# Editing an antibody Fv against a DUF721 protein

The target is a DUF721 domain-containing protein from Oscillatoriales.

Target sequence: MNNIESVAIERFQTRSPIDLDSCQLNRELVGSRVVMVIDCPSTEKCHQLWRDRYLLMRRCLDLWLAHQIVISYKGHPYGRTPMRQSLA

Starting Fv, with VH and VL each numbered sequentially: VH: EVQLVQSGAEVKKPGSSVKVSCKASGGTFSESSISWVRQAPGQGLEWMGVIFPMFDLPNYAQKFQGRVTITADESTSTAYMELSSLRSEDTAVYYCARPYHDDETGEYFTYWGQGTLVTVSS VL: NFMLTQPHSVSESPGKTVTISCTRSSGSIRDNPVQWYQQRPGSAPTTVIYDDSNRPSGVPDRFSGSIDSSSNSASLTISGLKTEDEADYYCQSVDSILFTAVFGGGTKLTVL

Modelled complex:
């Protein structure tokens, strides 16, 4: 198991300029790509994160954490950032 | 504009250590990665490891685990790579490299330092 | 982890087109974005393609990148070859699960 993943997620969450403390963060494979799933406690938090989604996505790219962000509420997708277009 | 300036060339004896610095200017130092990549004479690029300053943790290629230490000093925007127990096959140019991003673009090694020649000889 | 395999060398005449391949040994080439670097003798590498197919500002449009899932490979294509394109070319990808980077072995392009 790679300890860097758990440390990276924790630090991404706690050191974010956007308040993520109330959210649950997981990295998941969707198809062949790593996705950061951010599960929000309210629709208001979903809206806040969706407004700032490209800031969050840039940090994921900079930190090698994910290629797409999925914002969800009660396990249901609220929105997804575009996955980088890499079509065969 | 991101610029990476490395410390000067070094000549080392086998069994010693070398520490190379990489000073970054421009951009936000703590919000991206810094990697170290070396190139022996006539050979290809070899990734040694990365530090994510936000994480305060490095990660190393298995080949260098136990001999390399990568650190970052946010107050001076400087990363360091130290390689111990030097051997003649560690003679190489050592580069630091850093990504460039705008809101929609991701690259992993856009900015490169000028390289630091480390020669290991008796 | 995976390896990226490139041909050792390729050559072609000025004005022609060359393609340099980069084959991923395990997992899918689509799992992680592929970058391409050009390195001239005595110089640091420079990026010519990032994110599979994008060009940084200042890179001529005769440089293009592509992905082929069926061969599990990436390709760098250089059309309208010029003598200044003579260099070493490296593909590279990142493993976001292990937080490691992988370079291909490099390809020496000779323009004759």
């Amino acid at each position: 198991m790679n300890n860097i993943e758990s440390v990276a997620i924790e630090r991404f969450q706690t050191r974010s300029p956007i308040d993520l403390d109330s959210c649950q963060l997981n990295r998941e494979l969707v198809g062949s790509r790593v996705v950061m799933v951010i599960d929000c406690p309210s629709t208001e938090k979903c809206h806040q994160l969706w407004r700032d989604r490209y800031l969050l996505m840039r940090r994921c790219l900079d930190l090698w954490l994910a290629h797409q962000i999925v914002i969800s509420y009660k396990g249901h997708p609220y929105g997804r950032t575009p996955m980088r277009q890499s079509l065969a | 504009e991101v610029q990476l300036v490395q410390s000067g060339a070094e000549v080392k004896k086998p069994g010693s250590s070398v520490k190379v610095s990489c000073k970054a200017s421009g951009g936000t130092f703590s919000e991206s990665s810094i990697s170290w990549v070396r190139q022996a004479p006539g050979q290809g690029l070899e990734w040694m490891g990365v530090i994510f300053p936000m994480f305060d943790l490095p990660n190393y290629a298995q080949k260098f685990q136990g001999r390399v230490t990568i650190t970052a000093d946010e107050s001076t925007s400087t990363a360091y790579m130290e390689l111990s127990s030097l051997r003649s096959e560690d003679t190489a140019v050592y580069y630091c490299a850093r990504p460039y991003h705008d809101d929609e673009t991701g690259e992993y090694f856009t900015y490169w330092g000028q390289g630091t020649l480390v020669t290991v000889s008796s | 982890n995976f390896m990226l395999t490139q041909p050792h060398s390729v050559s072609e005449s000025p004005g022609k087109t060359v393609t340099i391949s980069c084959t991923r040994s395990s997992g899918s080439i689509r799992d992680n974005p592929v970058q391409w670097y050009q390195q001239r003798p005595g110089s640091a590498p420079t990026t010519v393609i990032y994110d599979d197919s994008n060009r940084p500002s200042g890179v001529p449009d005769r440089f293009s990148g592509s992905i082929d899932s069926s061969s599990n490979s990436a390709s760098l294509t250089i059309s309208g070859l010029k003598t200044e394109d003579e260099a070493d070319y490296y593909c590279q990808s990142v493993d976001s699960i292990l937080f490691t980077a992988v370079f291909g072995g490099g390809t020496k392009l000779t323009v004759l």

All structures and binding changes here are computed predictions, not measurements.

## Aspartate in place of VH Glu31

VH Glu31 only grazes target Arg59, Asp62 and Leu63. Does aspartate here compromise recognition?

No, predicted recognition is essentially unaffected. Aspartate forms a salt bridge with target Arg59, perhaps too exposed to add much. Glutamate stays.

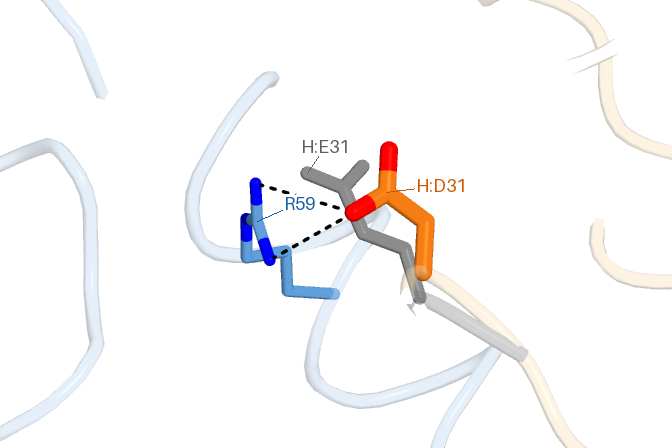
Aspartate (orange) in place of VH Glu31 (gray), with target Arg59 (blue). Here and below, any dashes link polar atoms that lie close in one sampled model; only those that persist from model to model count as bonds in the text.

## Methionine in place of VH Phe52

VH Phe52 rests against target Leu63 and Trp64. Would methionine tighten or loosen the grip?

Loosen it greatly, the model predicts. No reliable pose emerges, but a flexible chain may fit these hydrophobic residues less well than a flat ring.

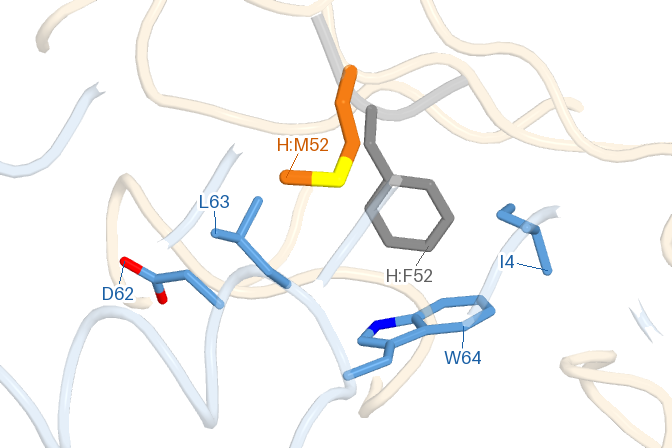
Methionine in place of VH Phe52, overlaid on the earlier pose beside target Leu63 and Trp64.

## Aspartate in place of VL Ser96

VL Ser96 hydrogen-bonds through its backbone to target Arg27. Up, down, or flat: binding with aspartate?

Far down, by prediction. The pose is uncertain, so contacts cannot explain the drop.

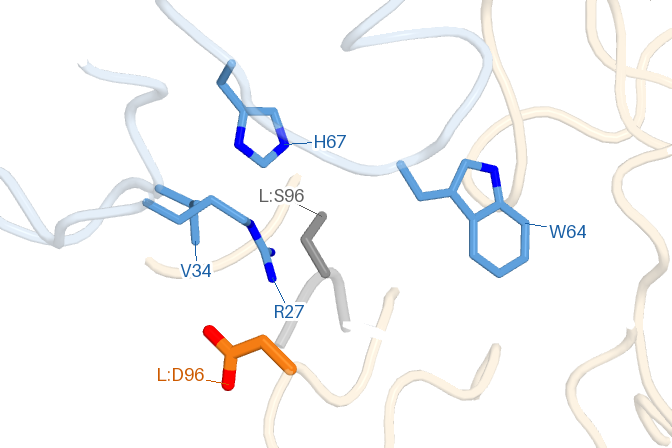
Aspartate in place of VL Ser96, overlaid on the earlier pose near target Arg27, Val34 and Trp64.

## Tyrosine in place of VH Phe52

Does tyrosine, replacing the phenylalanine against target Leu63 and Trp64, make a weaker binder?

Yes, predicted binding is weaker, though less so than with methionine. The pose is again unreliable; possibly the ring helps while its hydroxyl fits poorly.

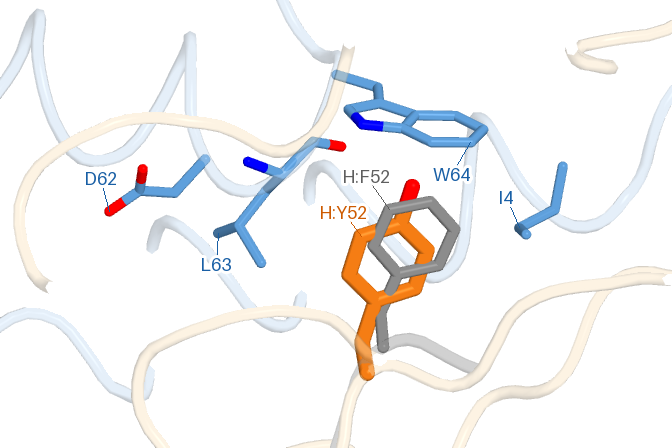
Tyrosine in place of VH Phe52, overlaid on the earlier pose beside target Leu63 and Trp64.

## Lysine in place of VL Leu98

VL Leu98 has no lasting target contact. Does lysine here compromise recognition?

No, modelled recognition is about the same, probably because lysine also stays clear of the target. Leucine remains.

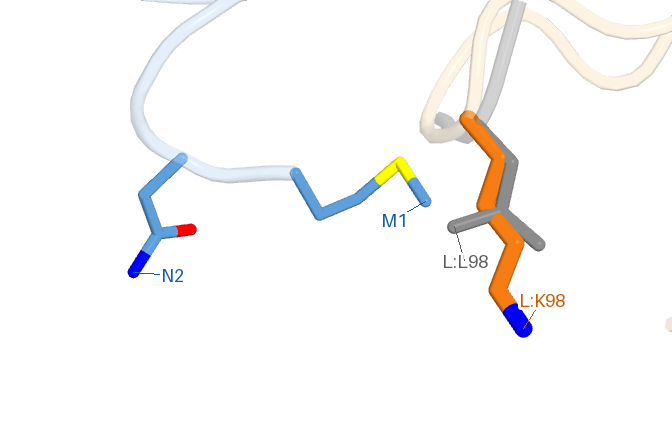
Lysine in place of VL Leu98, with target Met1 and Asn2.

## Serine in place of VL Asp31

VL Asp31 lies against Ser32 in a target loop. Would serine tighten or loosen the grip?

Tighten it greatly, in the prediction, and this variant becomes the running best. The new serine hydrogen-bonds to the backbone of target Ser32, suggesting that a small neutral hydroxyl suits this loop better than a charge. Elsewhere, VH gains contacts with target Arg58, Trp64 and Arg84 but loses a hydrogen bond to Asp62.

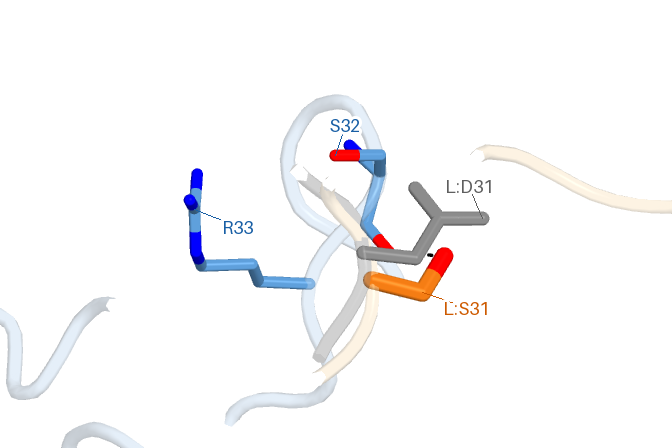
Serine in place of VL Asp31, with target Ser32 and Arg33.

## Serine in place of VH Glu107

VH Glu107 leans on target Trp64. Does binding go up, go down or stay flat with serine?

Up, as computed, so the edit joins the running best. Serine makes no steady contact, and the benefit may be indirect: VH Glu31 gains a salt bridge with target Arg59 and VH Ser33 bonds to the backbone of target Asp62, although some other contacts disappear.

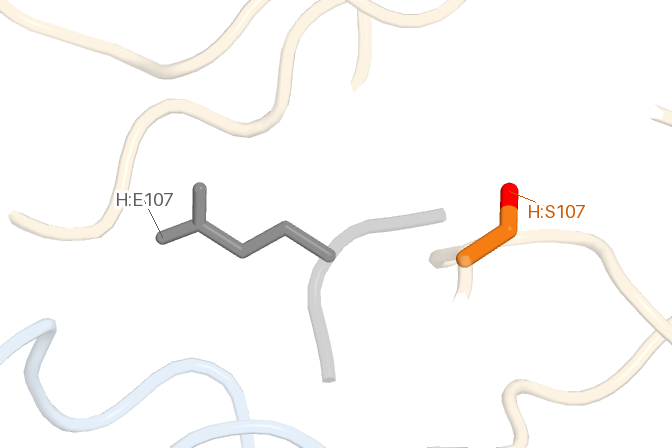
Serine in place of VH Glu107, with the previous binder overlaid on the new pose.

## Arginine in place of VH Tyr108

VH Tyr108 also touches target Trp64. Does arginine make the Fv a weaker binder?

No, predicted binding hardly changes, and tyrosine stays. Arginine gives up that contact, but gains in CDR-H2, including a backbone bond to target Arg11, may offset the losses.

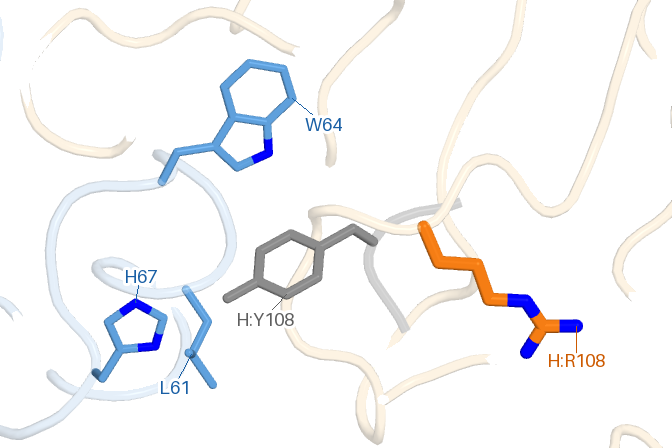
Arginine in place of VH Tyr108, with target Leu61, Trp64 and His67.

## Asparagine in place of VH Ser33

VH Ser33 hydrogen-bonds to target Trp64 and the backbone of Asp62. Does asparagine compromise recognition?

Yes, predicted recognition suffers badly. Asparagine keeps only the Asp62 bond, and its extra bulk may displace neighbors, several of which lose contacts.

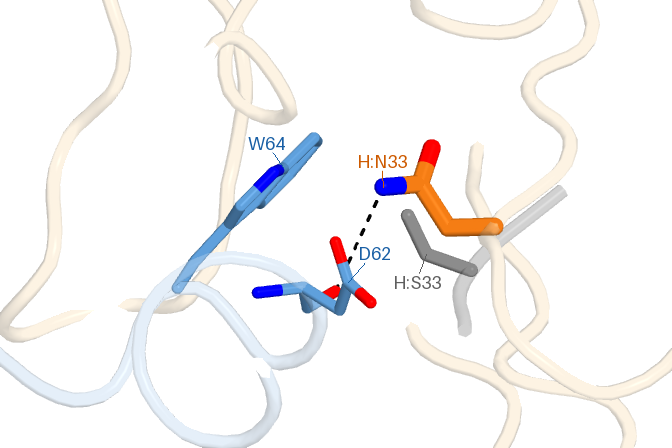
Asparagine in place of VH Ser33, with target Asp62 and Trp64.

## Tyrosine in place of VH His101

VH His101 touches target Leu61 and bonds to Asp62 through both backbone and side chain. Would tyrosine tighten or loosen the grip?

Loosen it sharply, according to the model. Tyrosine touches both residues without hydrogen-bonding, which suggests that packing cannot replace those bonds.

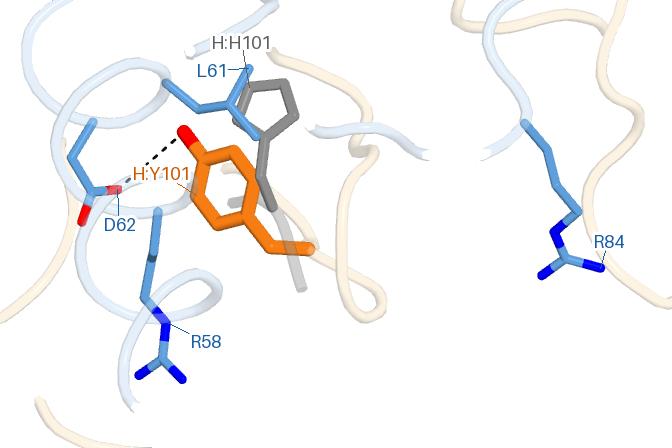
Tyrosine in place of VH His101, with target Leu61 and Asp62.

## Histidine in place of VL Ala101

VL Ala101 sits against target Trp64. Up, down, or flat: binding with histidine?

Predicted binding goes far down. No dependable pose results, though a ring may simply not fit where a methyl group does.

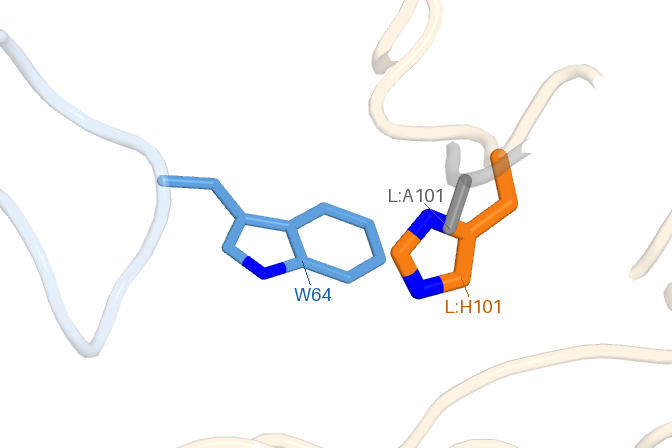
Histidine in place of VL Ala101, with target Trp64.

## Tryptophan in place of VH Glu104

VH Glu104 just brushes target Arg84. Does tryptophan make a weaker binder?

Yes, a much weaker one is predicted. Tryptophan reaches target Tyr54, Met57 and Thr81, but VH Asp103 loses target Tyr54 and VH Thr105 loses its bond to target Arg84. Disturbing the loop, or removing a charge near arginine, may outweigh the added packing.

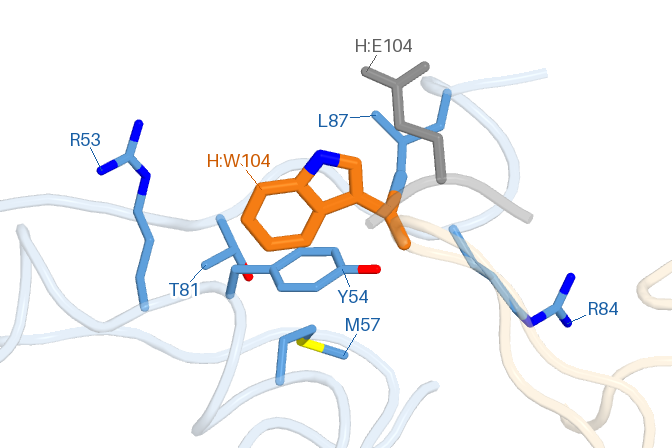
Tryptophan in place of VH Glu104, with target Tyr54, Met57, Thr81 and Arg84.

## Glutamine in place of VH Met54

VH Met54 nestles among target Phe12, Arg15 and Leu63, its backbone bonding to Arg15. Does glutamine compromise recognition?

Yes, severely in the model. Glutamine keeps target Arg15 and bonds to Arg59 but loses Phe12 and Leu63, a hydrophobic patch that probably disfavors a polar amide.

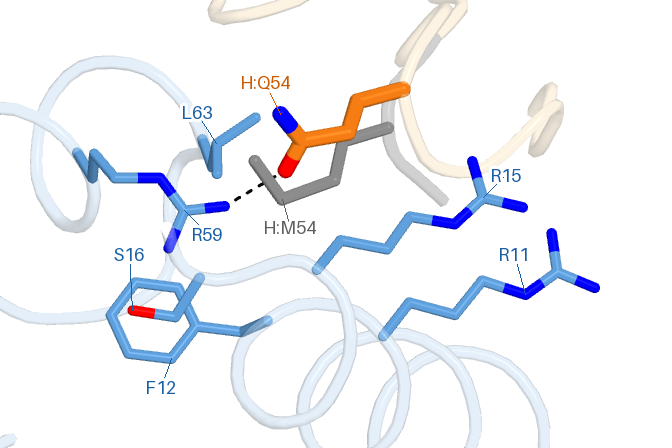
Glutamine in place of VH Met54, with target Phe12, Arg15, Arg59 and Leu63.

## Isoleucine in place of VH Met54

Would isoleucine, replacing the same methionine against target Phe12, Arg15 and Leu63, tighten or loosen the grip?

The predicted grip loosens, though less than with glutamine. Isoleucine still touches target Arg15 and Leu63, and its backbone bond shifts to Arg11. It is hydrophobic but seemingly too short to reach Phe12.

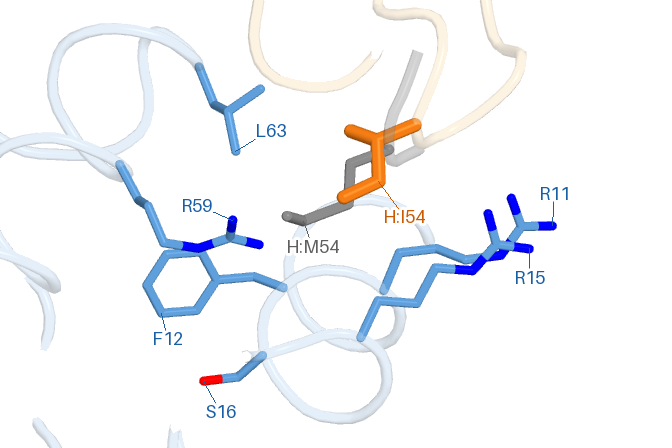
Isoleucine in place of VH Met54, with target Arg11, Phe12, Arg15 and Leu63.

## Arginine in place of VL Ser96

VL Ser96 now touches target Val34 and bonds to Arg27 and the backbone of Trp64. Is binding up, down or flat with arginine?

Down, by prediction. Arginine adds contacts with target Ala66 and His67 but loses the Trp64 backbone bond. Since aspartate also fares poorly, the site may prefer a small neutral residue.

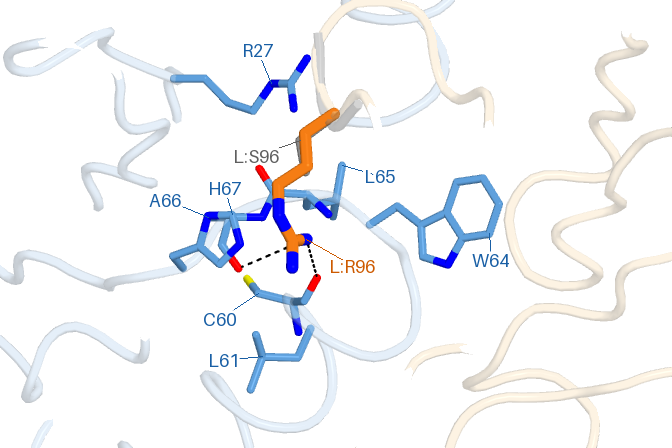
Arginine in place of VL Ser96, with target Arg27, Trp64, Ala66 and His67.

## Glutamate in place of VH His101

Does glutamate, replacing the histidine that touches target Leu61 and bonds to Asp62, weaken the binder?

Yes, computed binding is far weaker. Glutamate merely skims target Arg58, plausibly because the like charge of target Asp62 repels it.

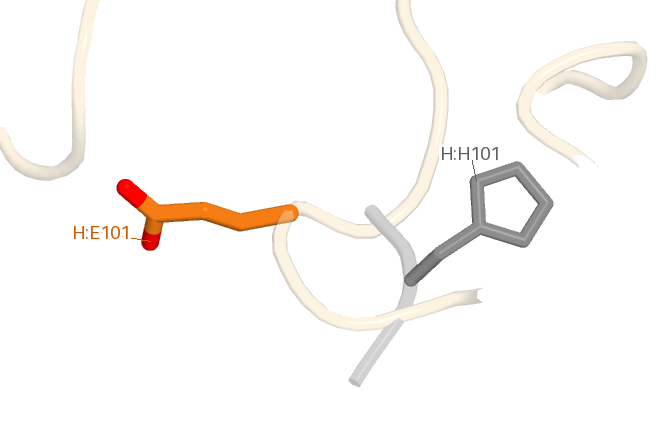
Glutamate in place of VH His101, with the previous binder overlaid on the new pose.

## Isoleucine in place of VH Phe55

VH Phe55 contacts target Ala8, Arg11, Phe12, Leu63 and Leu65. Does isoleucine compromise recognition?

No, predicted recognition improves, and the edit enters the running best. Isoleucine retains target Ala8, Leu63 and Arg11, including a backbone bond to the arginine. The smaller side chain may let CDR-H2 settle closer: VH Met54, Asp56 and Leu57 gain contacts, although VH Glu31 and Ser33 lose some.

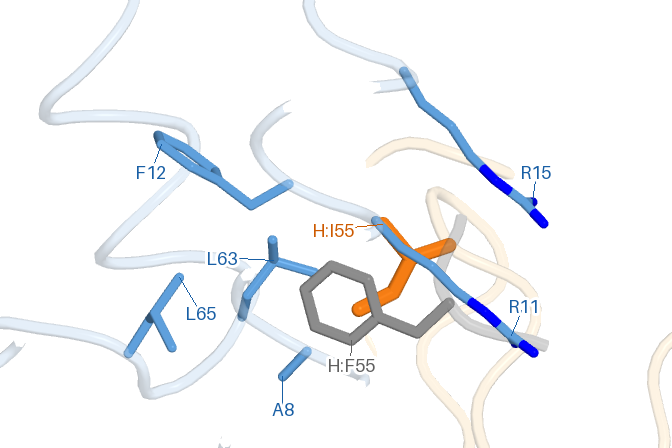
Isoleucine in place of VH Phe55, with target Ala8, Arg11, Phe12 and Leu63.

## Serine in place of VH Gly106

VH Gly106 scarcely reaches target Arg84. Would serine tighten or loosen the grip?

Likely neither, the model suggests. Serine only grazes target Arg58 and Arg84, probably too lightly to matter. Glycine stays.

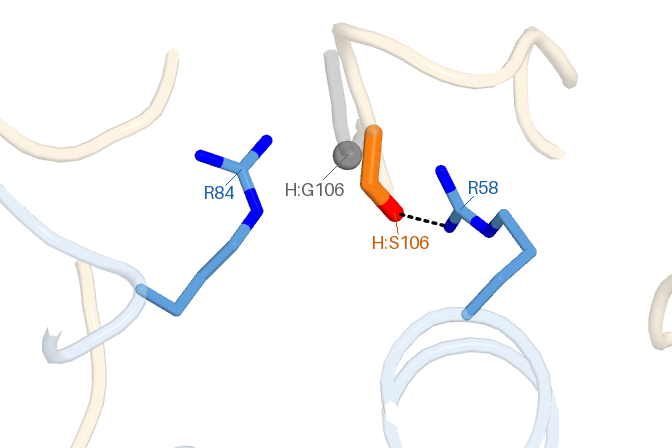
Serine in place of VH Gly106, with target Arg58 and Arg84.

## Which design ranks highest?

The overall best carries serine in place of VL Asp31, serine in place of VH Glu107 and isoleucine in place of VH Phe55. It is predicted to bind far better than the start, through a confidently modelled interface.

Final sequence: VH: EVQLVQSGAEVKKPGSSVKVSCKASGGTFSESSISWVRQAPGQGLEWMGVIFPMIDLPNYAQKFQGRVTITADESTSTAYMELSSLRSEDTAVYYCARPYHDDETGSYFTYWGQGTLVTVSS VL: NFMLTQPHSVSESPGKTVTISCTRSSGSIRSNPVQWYQQRPGSAPTTVIYDDSNRPSGVPDRFSGSIDSSSNSASLTISGLKTEDEADYYCQSVDSILFTAVFGGGTKLTVL

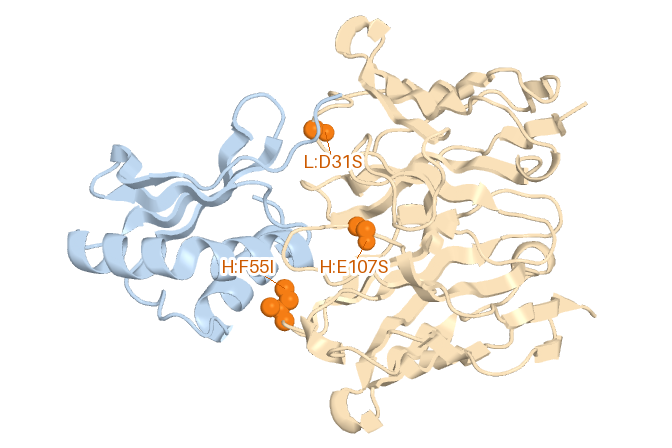
The final complex, with the target pale blue, the binder pale orange and the changed side chains as orange spheres.

## What does this target want from a binder?

The predictions favor a close hydrophobic fit around target Leu63 and Trp64. VH Trp47, Val50 and Phe52 surround the tryptophan together with VL Val94, Phe99 and Ala101. Of the residues tried, phenylalanine does best at VH 52 and small alanine at VL 101, while nearby VH Tyr108 tolerates arginine.

Against the target's helices, the predictions favor a long nonpolar methionine at VH 54 and a compact isoleucine at VH 55. They also favor histidine at VH 101, near target Asp62, and small neutral serines at VH 33, VH 107, VL 31 and VL 96. The edits at VH 31, VH 106 and VL 98 matter little.

The choices to avoid, by these predictions, are extra bulk at VH 33, VL 96 or VL 101, a polar amide at VH 54, an acid or tyrosine at VH 101, and tryptophan at VH 104, even though it touches more of the target.